Q: The target is acylphosphatase from Sphingomonas: MRAAHATVTGMIGRHLRITGRVQGVGYRHWFLGRAEASGLTGWVRNRADGSVEAVVQGSEETVARIVSEAGSGPPAAQVDQVETTEHVIDPMLMRFEQWPTC

The starting binder is: SSRLEQYSPRLQRIIANHLQRREELQRQIREAKRNGNDKARIRELKRQIRELERETKRKLRRYFRRVARDLRNGHPGALLQ

Predicted structure:
């Protein structure tokens, strides 16, 4: 049963590119709070092109949940798209952080 | 790799042990918040998470030093420094 093997089959890494009205609306703070509450590791940051970028690492179920929630965001956000791709797991990411804009 | 199972069994064990222990501590923090918001207990649990992070970082650094050594031994080009 794959659920019983969560530590082996459950940890994945995903990169998110989030577009829309997502900067200046509390999106990163909201995302950080959701990620911390879910036990995810990784980071979130603004990009100069107006998008929000994130890397999340955690169980398949928890990553799927935050990806789904990312499409809504906080009340002031208007999310147009959440693009996800596979991302290599970085074992040195021990917590979830907000990173500087780049 | 994007999936933990694609890493070596040793790396998988280090990461899996870390995540399991961290989730248990975070569960206890959530309980302490529900049960009267015991700030002293929450602070102690957060300290334990930081200690766990340091412990896991030491294990990871040791693991990667071993990997680097194995690459030098299996790769003649690594000796051309």

A: All structures and binding outcomes here are computer predictions, not measurements.

Q: Binder loop residue Y7 touches target I89 and hydrogen-bonds to its backbone, while L11, in the binder's first helix, rests on target P91. Could Y7E/L11I strengthen binding?

A: No, predicted binding falls, and the starting design stays the current lead. No reliable bound arrangement emerges. Glutamate probably suits this nonpolar patch poorly, though isoleucine may share the blame.

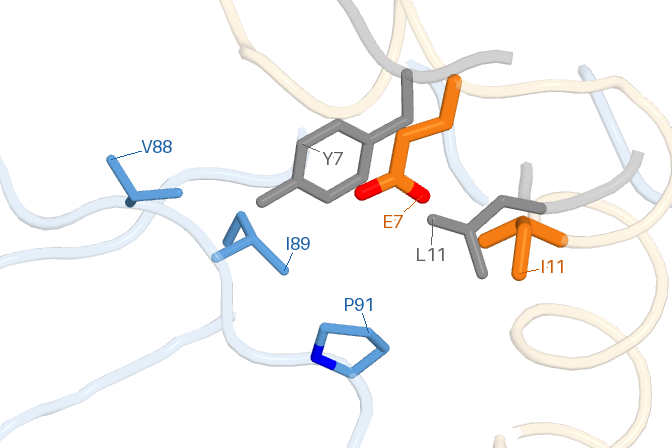
Y7E/L11I near target V88, I89 and P91, with old side chains gray, new ones orange and target residues blue. In every panel, a dashed line is a polar contact in that particular model; some don't hold up in repeat predictions, and the text doesn't count them.

Q: R22, in the first helix, hydrogen-bonds to the backbone of target G39, and loop residue L80 has no lasting contact. Is R22Y/L80N an improvement?

A: Yes, a large predicted improvement, and it becomes the current lead. Y22 lies against target G39, T41 and R95, and binder H18 gains a hydrogen bond to the backbone of target M94, while binder S1 and S2 give up their original hydrogen bonds. N80 stays off the target, so the likelier cause is the flat ring covering the surface that glycine leaves open.

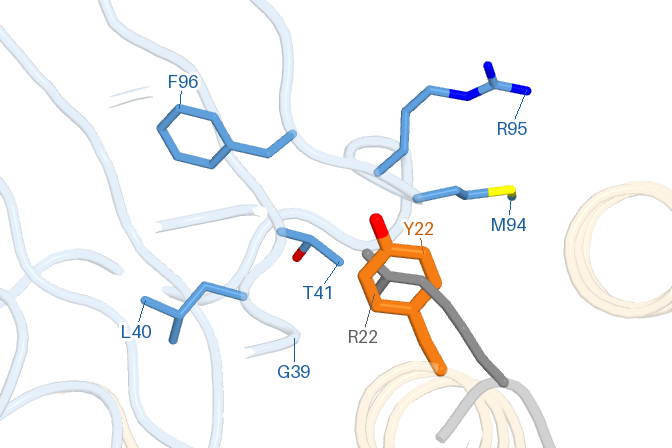
R22Y near target G39, T41 and R95.

Q: Binder E23 touches target G39 and hydrogen-bonds to S59 and T62; T56, in the second helix, touches target M94. Would binding be better or worse after E23P/T56F?

A: Much worse, by prediction, with no dependable placement on the target. Proline cannot make those hydrogen bonds and tends to disrupt helices, while phenylalanine may crowd M94. Either could be responsible.

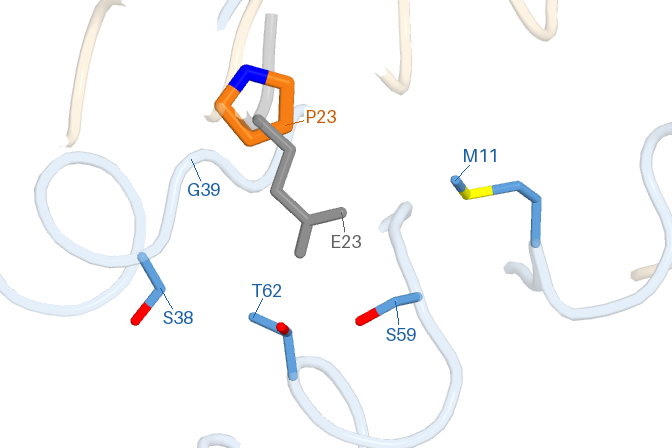
E23P near target G39, S59 and T62.

Q: Y22D/E23S replaces the ring on target G39, T41 and R95, and the glutamate bonded to target S59 and T62. Does it gain or lose affinity?

A: It loses a great deal of predicted affinity. Neither new residue keeps hold of the target, and the binder shifts, recovering its original N-terminal hydrogen bonds. Both side chains seem too short to span the gap.

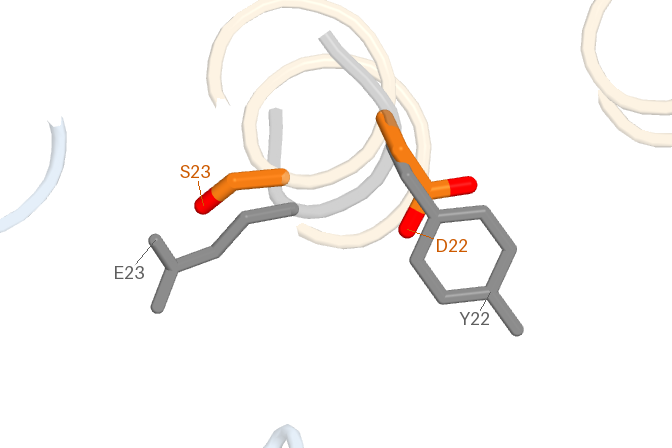
Close-up of the binder's Y22D/E23S substitutions.

Q: Binder S2 touches target E86 and H87, bonding to the latter's backbone, and H18 both touches and hydrogen-bonds to target M94. Is S2K/H18I a gain or a loss?

A: A large predicted loss, leaving no trustworthy complex to inspect. Isoleucine's side chain cannot hydrogen-bond as histidine's does, which may matter, but the lysine's part is unknown.

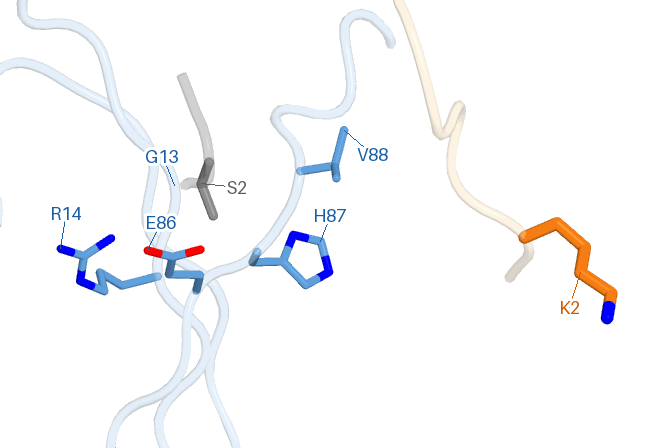
S2K near target E86, H87 and V88.

Q: In the first helix, I15 rests on target P91 and Q26 on target G39. How does I15F/Q26R rate?

A: Harmful to modelled binding. F15 reaches target I89 as well as P91, and R26 reaches E36 as well as G39. These added contacts do not explain the decline.

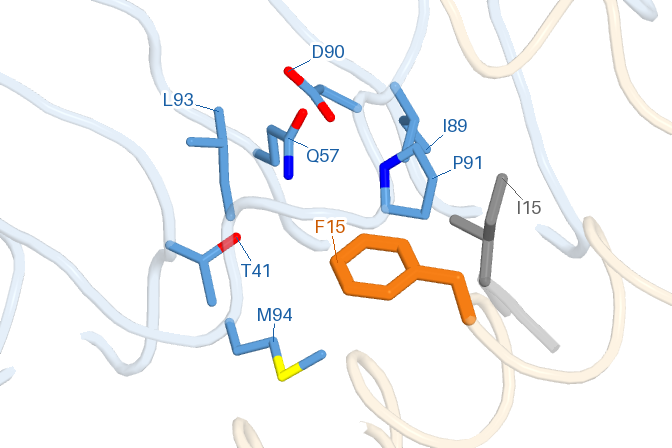
I15F near target I89 and P91.

Q: Could Y22K/E23S boost binding, again replacing the ring on target G39, T41 and R95 and the glutamate bonded to target S59 and T62?

A: No, it is expected to reduce binding, though less than Y22D/E23S. The binder shifts and S23 is again out of contact, but K22 hydrogen-bonds to the backbone of target M94. Lysine's length probably salvages something that aspartate cannot.

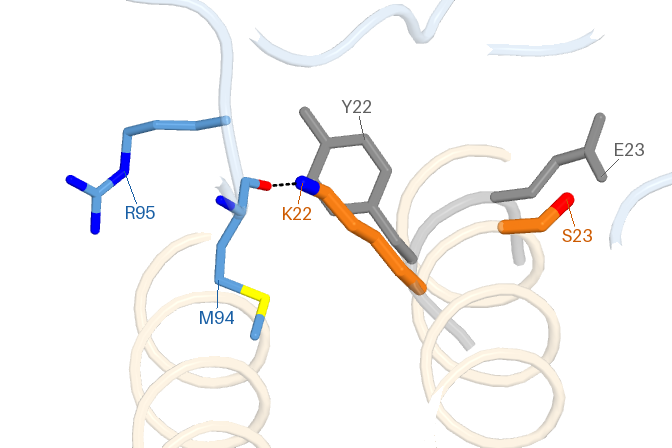
Y22K/E23S near target M94 and R95.

Q: Binder I15 touches target P91, and L19 nestles among target M11, T41 and I89. Does I15F/L19Q improve on the current lead?

A: No, the predictions are roughly equal, so the lead stands. F15 touches target M11 and P91, while Q19 keeps M11 and bonds to the backbone of G39. Binder E23 loses its hydrogen bonds as the N-terminal ones return, so gains and losses may cancel. Phenylalanine at 15 is apparently tolerable in this setting.

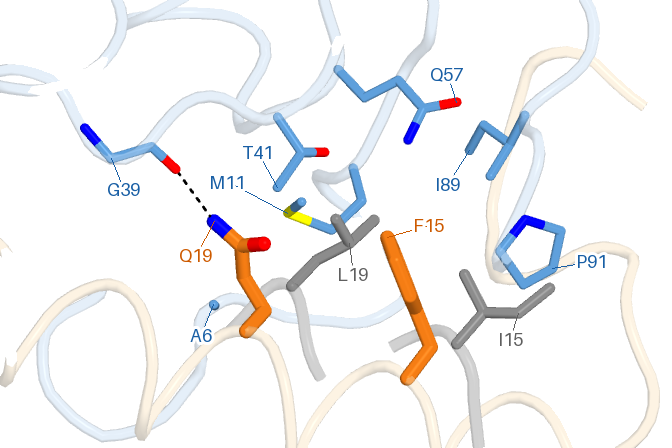
I15F/L19Q near target M11, G39 and P91.

Q: Binder Y7 touches target V88 and I89, bonding to the I89 backbone. E53, in the second helix, touches target M94 and forms a salt bridge with R95. Better or worse after Y7T/E53D?

A: Worse, the prediction says. T7 loses contact and the binder shifts. D53 keeps the salt bridge but sits near the like charge of target E97. Both replacements of Y7 accompany a decline, suggesting that its ring helps, though neither is tested alone.

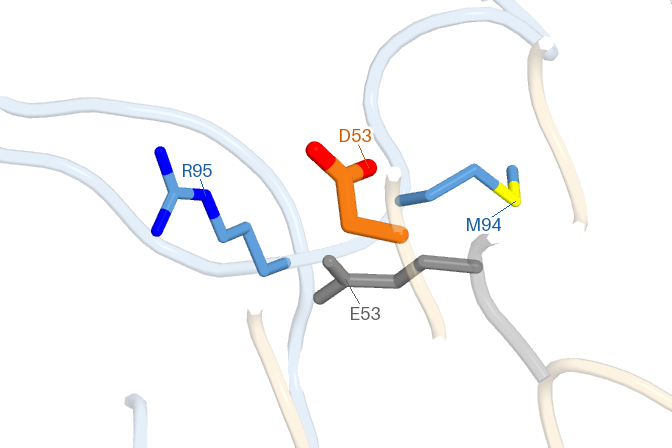
E53D near target M94 and R95.

Q: Binder S1 only grazes target E86, while Y22 covers target G39, T41 and R95. Does S1H/Y22S gain or lose affinity?

A: Predicted affinity drops sharply. H1 makes a backbone hydrogen bond with target I89, but S22 has no steady contact and the binder shifts. This time E23 is unchanged, which strengthens the inference that the ring matters in its own right.

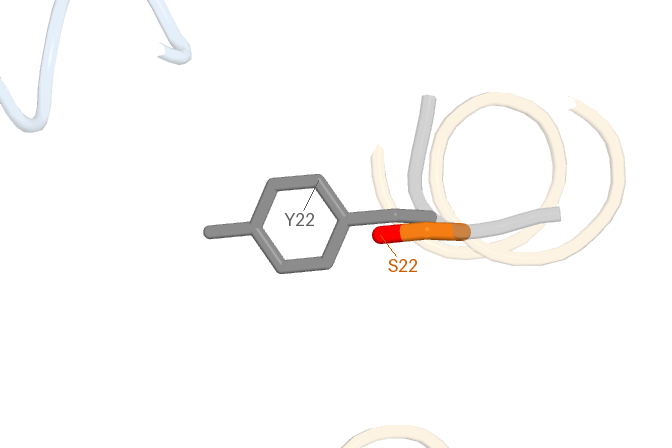
Close-up of the binder's Y22S substitution.

Q: Binder I15 sits on target P91, and K57, in the second helix, on target M94. Is I15V/K57R a gain or a loss?

A: A predicted gain, and it becomes the current lead. V15 and R57 touch the same partners as before, so the contacts offer no explanation. The smaller valine may simply fit P91 more comfortably.

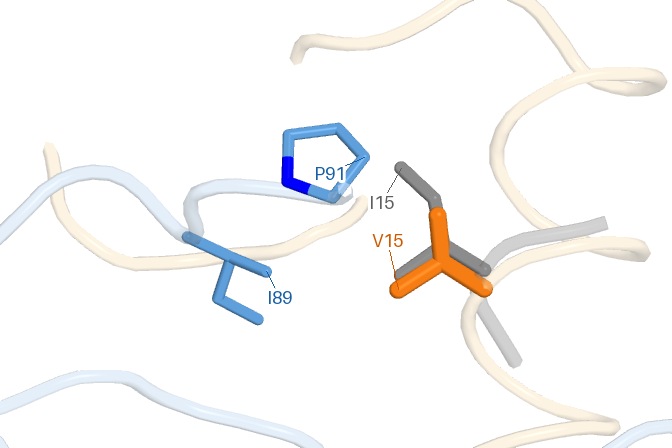
I15V near target I89 and P91.

Q: R13, in the first helix, has no lasting target contact, whereas Y22 lies on target G39, T41 and R95. How does R13W/Y22F rate?

A: Harmful, according to the prediction. W13 stays off the target and F22 keeps tyrosine's partners, leaving the cause unclear. The hydroxyl may contribute, or tryptophan may affect the binder itself.

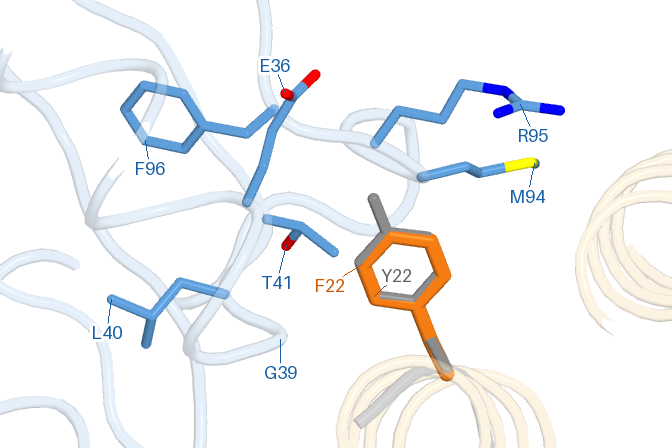
Y22F near target G39, T41 and R95.

Q: Binder loop residue R3 brushes target M11 and E60, and Q26 touches target E36 and G39. Could R3K/Q26H boost binding?

A: Yes, modelled binding rises, and this becomes the current lead. K3 lies along target E86, H87 and V88, forming a salt bridge with E86. H26 keeps G39 and hydrogen-bonds to the backbone of E36, so it may help secure the first helix. This design alone cannot divide the credit.

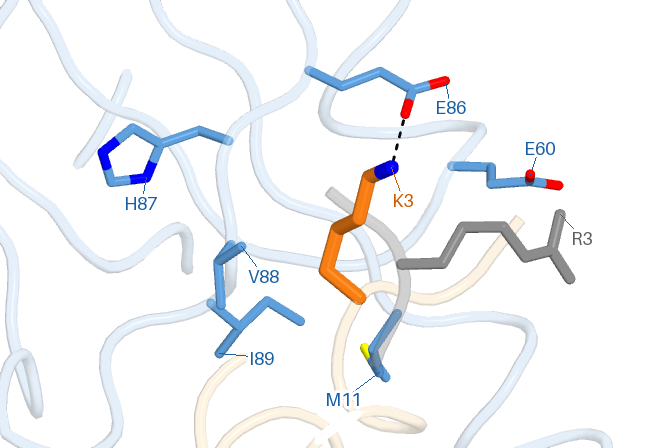
R3K near target E86, H87 and V88.

Q: Binder V15 touches target P91, and R30, farther along the helix, hydrogen-bonds to the backbone of target A37. Is V15W/R30H an improvement?

A: No, a large predicted step backward. W15 touches target Q57, I89 and P91 and bonds to the P91 backbone, but H30 scarcely reaches A37, and binder K3, Y7 and L19 lose contacts. Tryptophan may be too bulky, or the lost arginine bond may be costly.

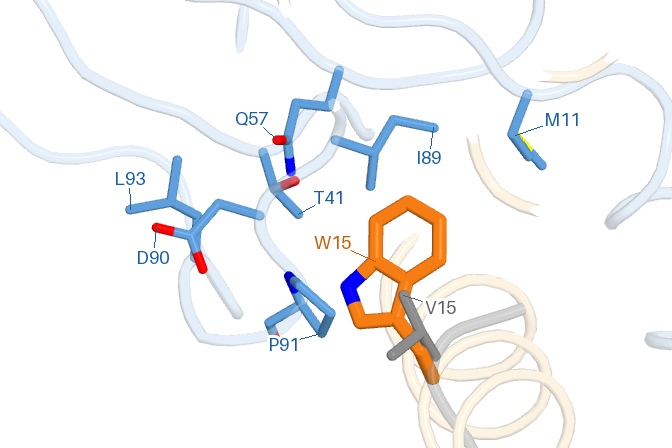
V15W near target Q57, I89 and P91.

Q: Binder K3 has its salt bridge with target E86, and R57 touches target M94 near the like charge of R95. Better or worse after reverting both with K3R/R57K?

A: Neither; predicted binding is similar and the lead stays. R3 touches target I12 instead, and K57 keeps M94. This suggests that the earlier gains owe more to V15 and H26.

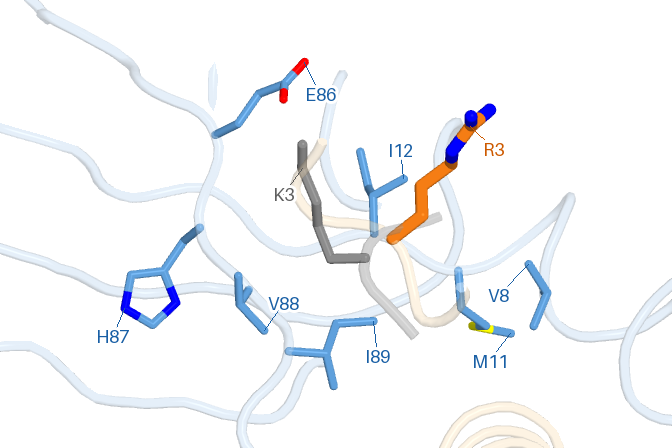
K3R near target I12, E86 and H87.

Q: Binder S1 grazes target I12, and K3 lies along target E86, H87 and V88. Does S1A/K3T gain or lose affinity?

A: Neither, in the prediction, so it is not kept. A1 has no steady contact and T3 only skims the surface. The salt bridge to E86 looks dispensable.

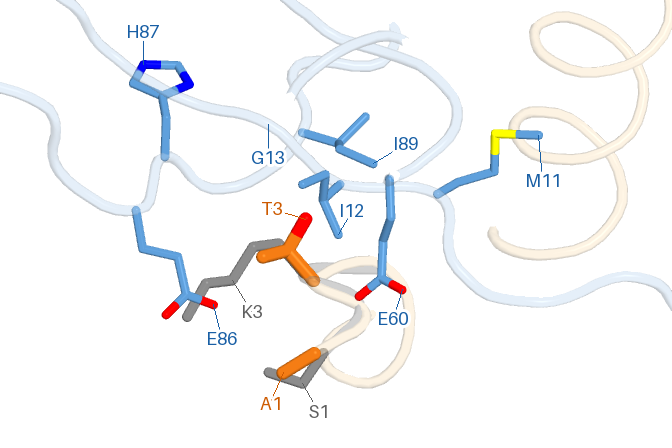
S1A/K3T near target I12, E86 and H87.

Q: Binder H26 touches target G39 and bonds to the E36 backbone, while R57 touches target M94. Is H26T/R57W a gain or a loss?

A: A predicted loss. T26 touches target A37 and G39 without the hydrogen bond, and W57 spreads over target M92 and M94. The missing bond is a plausible cause, although tryptophan's bulk could also contribute.

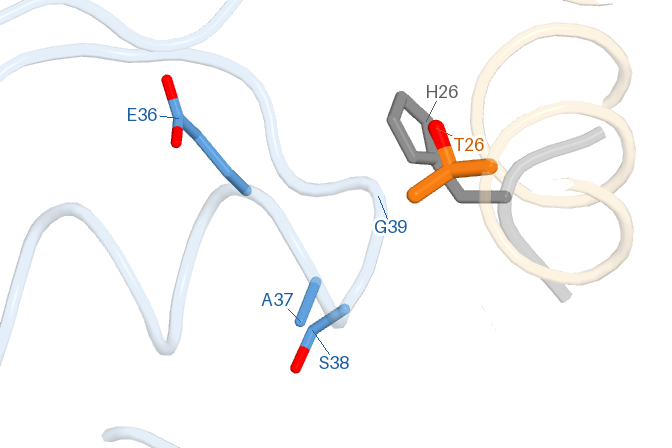
H26T near target E36, A37 and G39.

Q: Binder K3 pairs with target E86, and its loop neighbor E5 has no lasting contact. How does K3E/E5D rate?

A: Neutral for predicted binding, and the lead is unchanged. Neither E3 nor D5 holds on to the target. Even reversing the charge at 3 makes little difference, so this end of the binder probably contributes little.

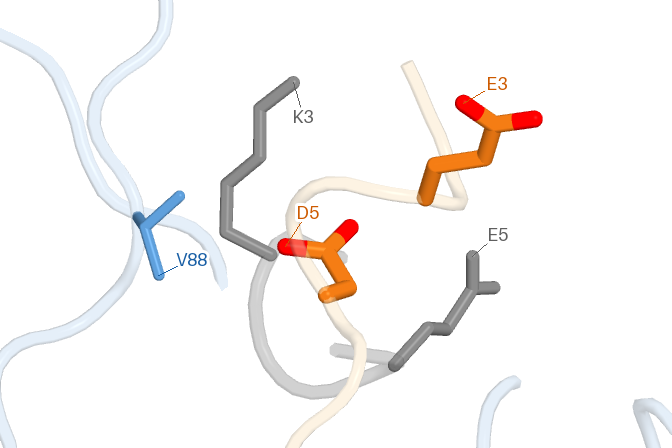
K3E/E5D near target V88.

Q: Which design is best overall?

A: The current lead, carrying R3K/I15V/R22Y/Q26H/K57R/L80N, is predicted to bind far better than the start. Its sequence is: SSKLEQYSPRLQRIVANHLQRYEELHRQIREAKRNGNDKARIRELKRQIRELERETRRKLRRYFRRVARDLRNGHPGALNQ

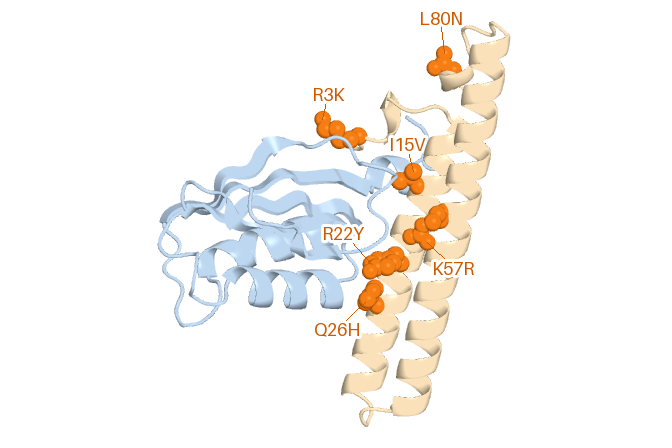
The final complex, with the target pale blue, the binder pale orange and side chains that differ from the start as orange spheres.

Q: What does this target want from a binder?

A: The predictions favor a first helix anchored by tyrosine at 22, lying over target G39, T41 and R95. Around it they favor side chains that can hydrogen-bond: H18 to the target's M94 backbone, E23 to S59 and T62, H26 to the E36 backbone and R30 to the A37 backbone.

The target's nonpolar V88, I89 and P91 appear to suit binder Y7, L11 and a compact V15, with L19 reaching target M11. In the second helix, an acidic residue at 53 pairs with target R95, and lysine or arginine at 57 serves against target M94. Binder position 3 accepts varied chemistry.

The predictions disfavor short polar residues at 22, loss of the ring at 7, proline at 23 and tryptophan at 15 or 57, though each verdict rests on paired substitutions. Extra contacts from a larger side chain are no guarantee of better predicted binding.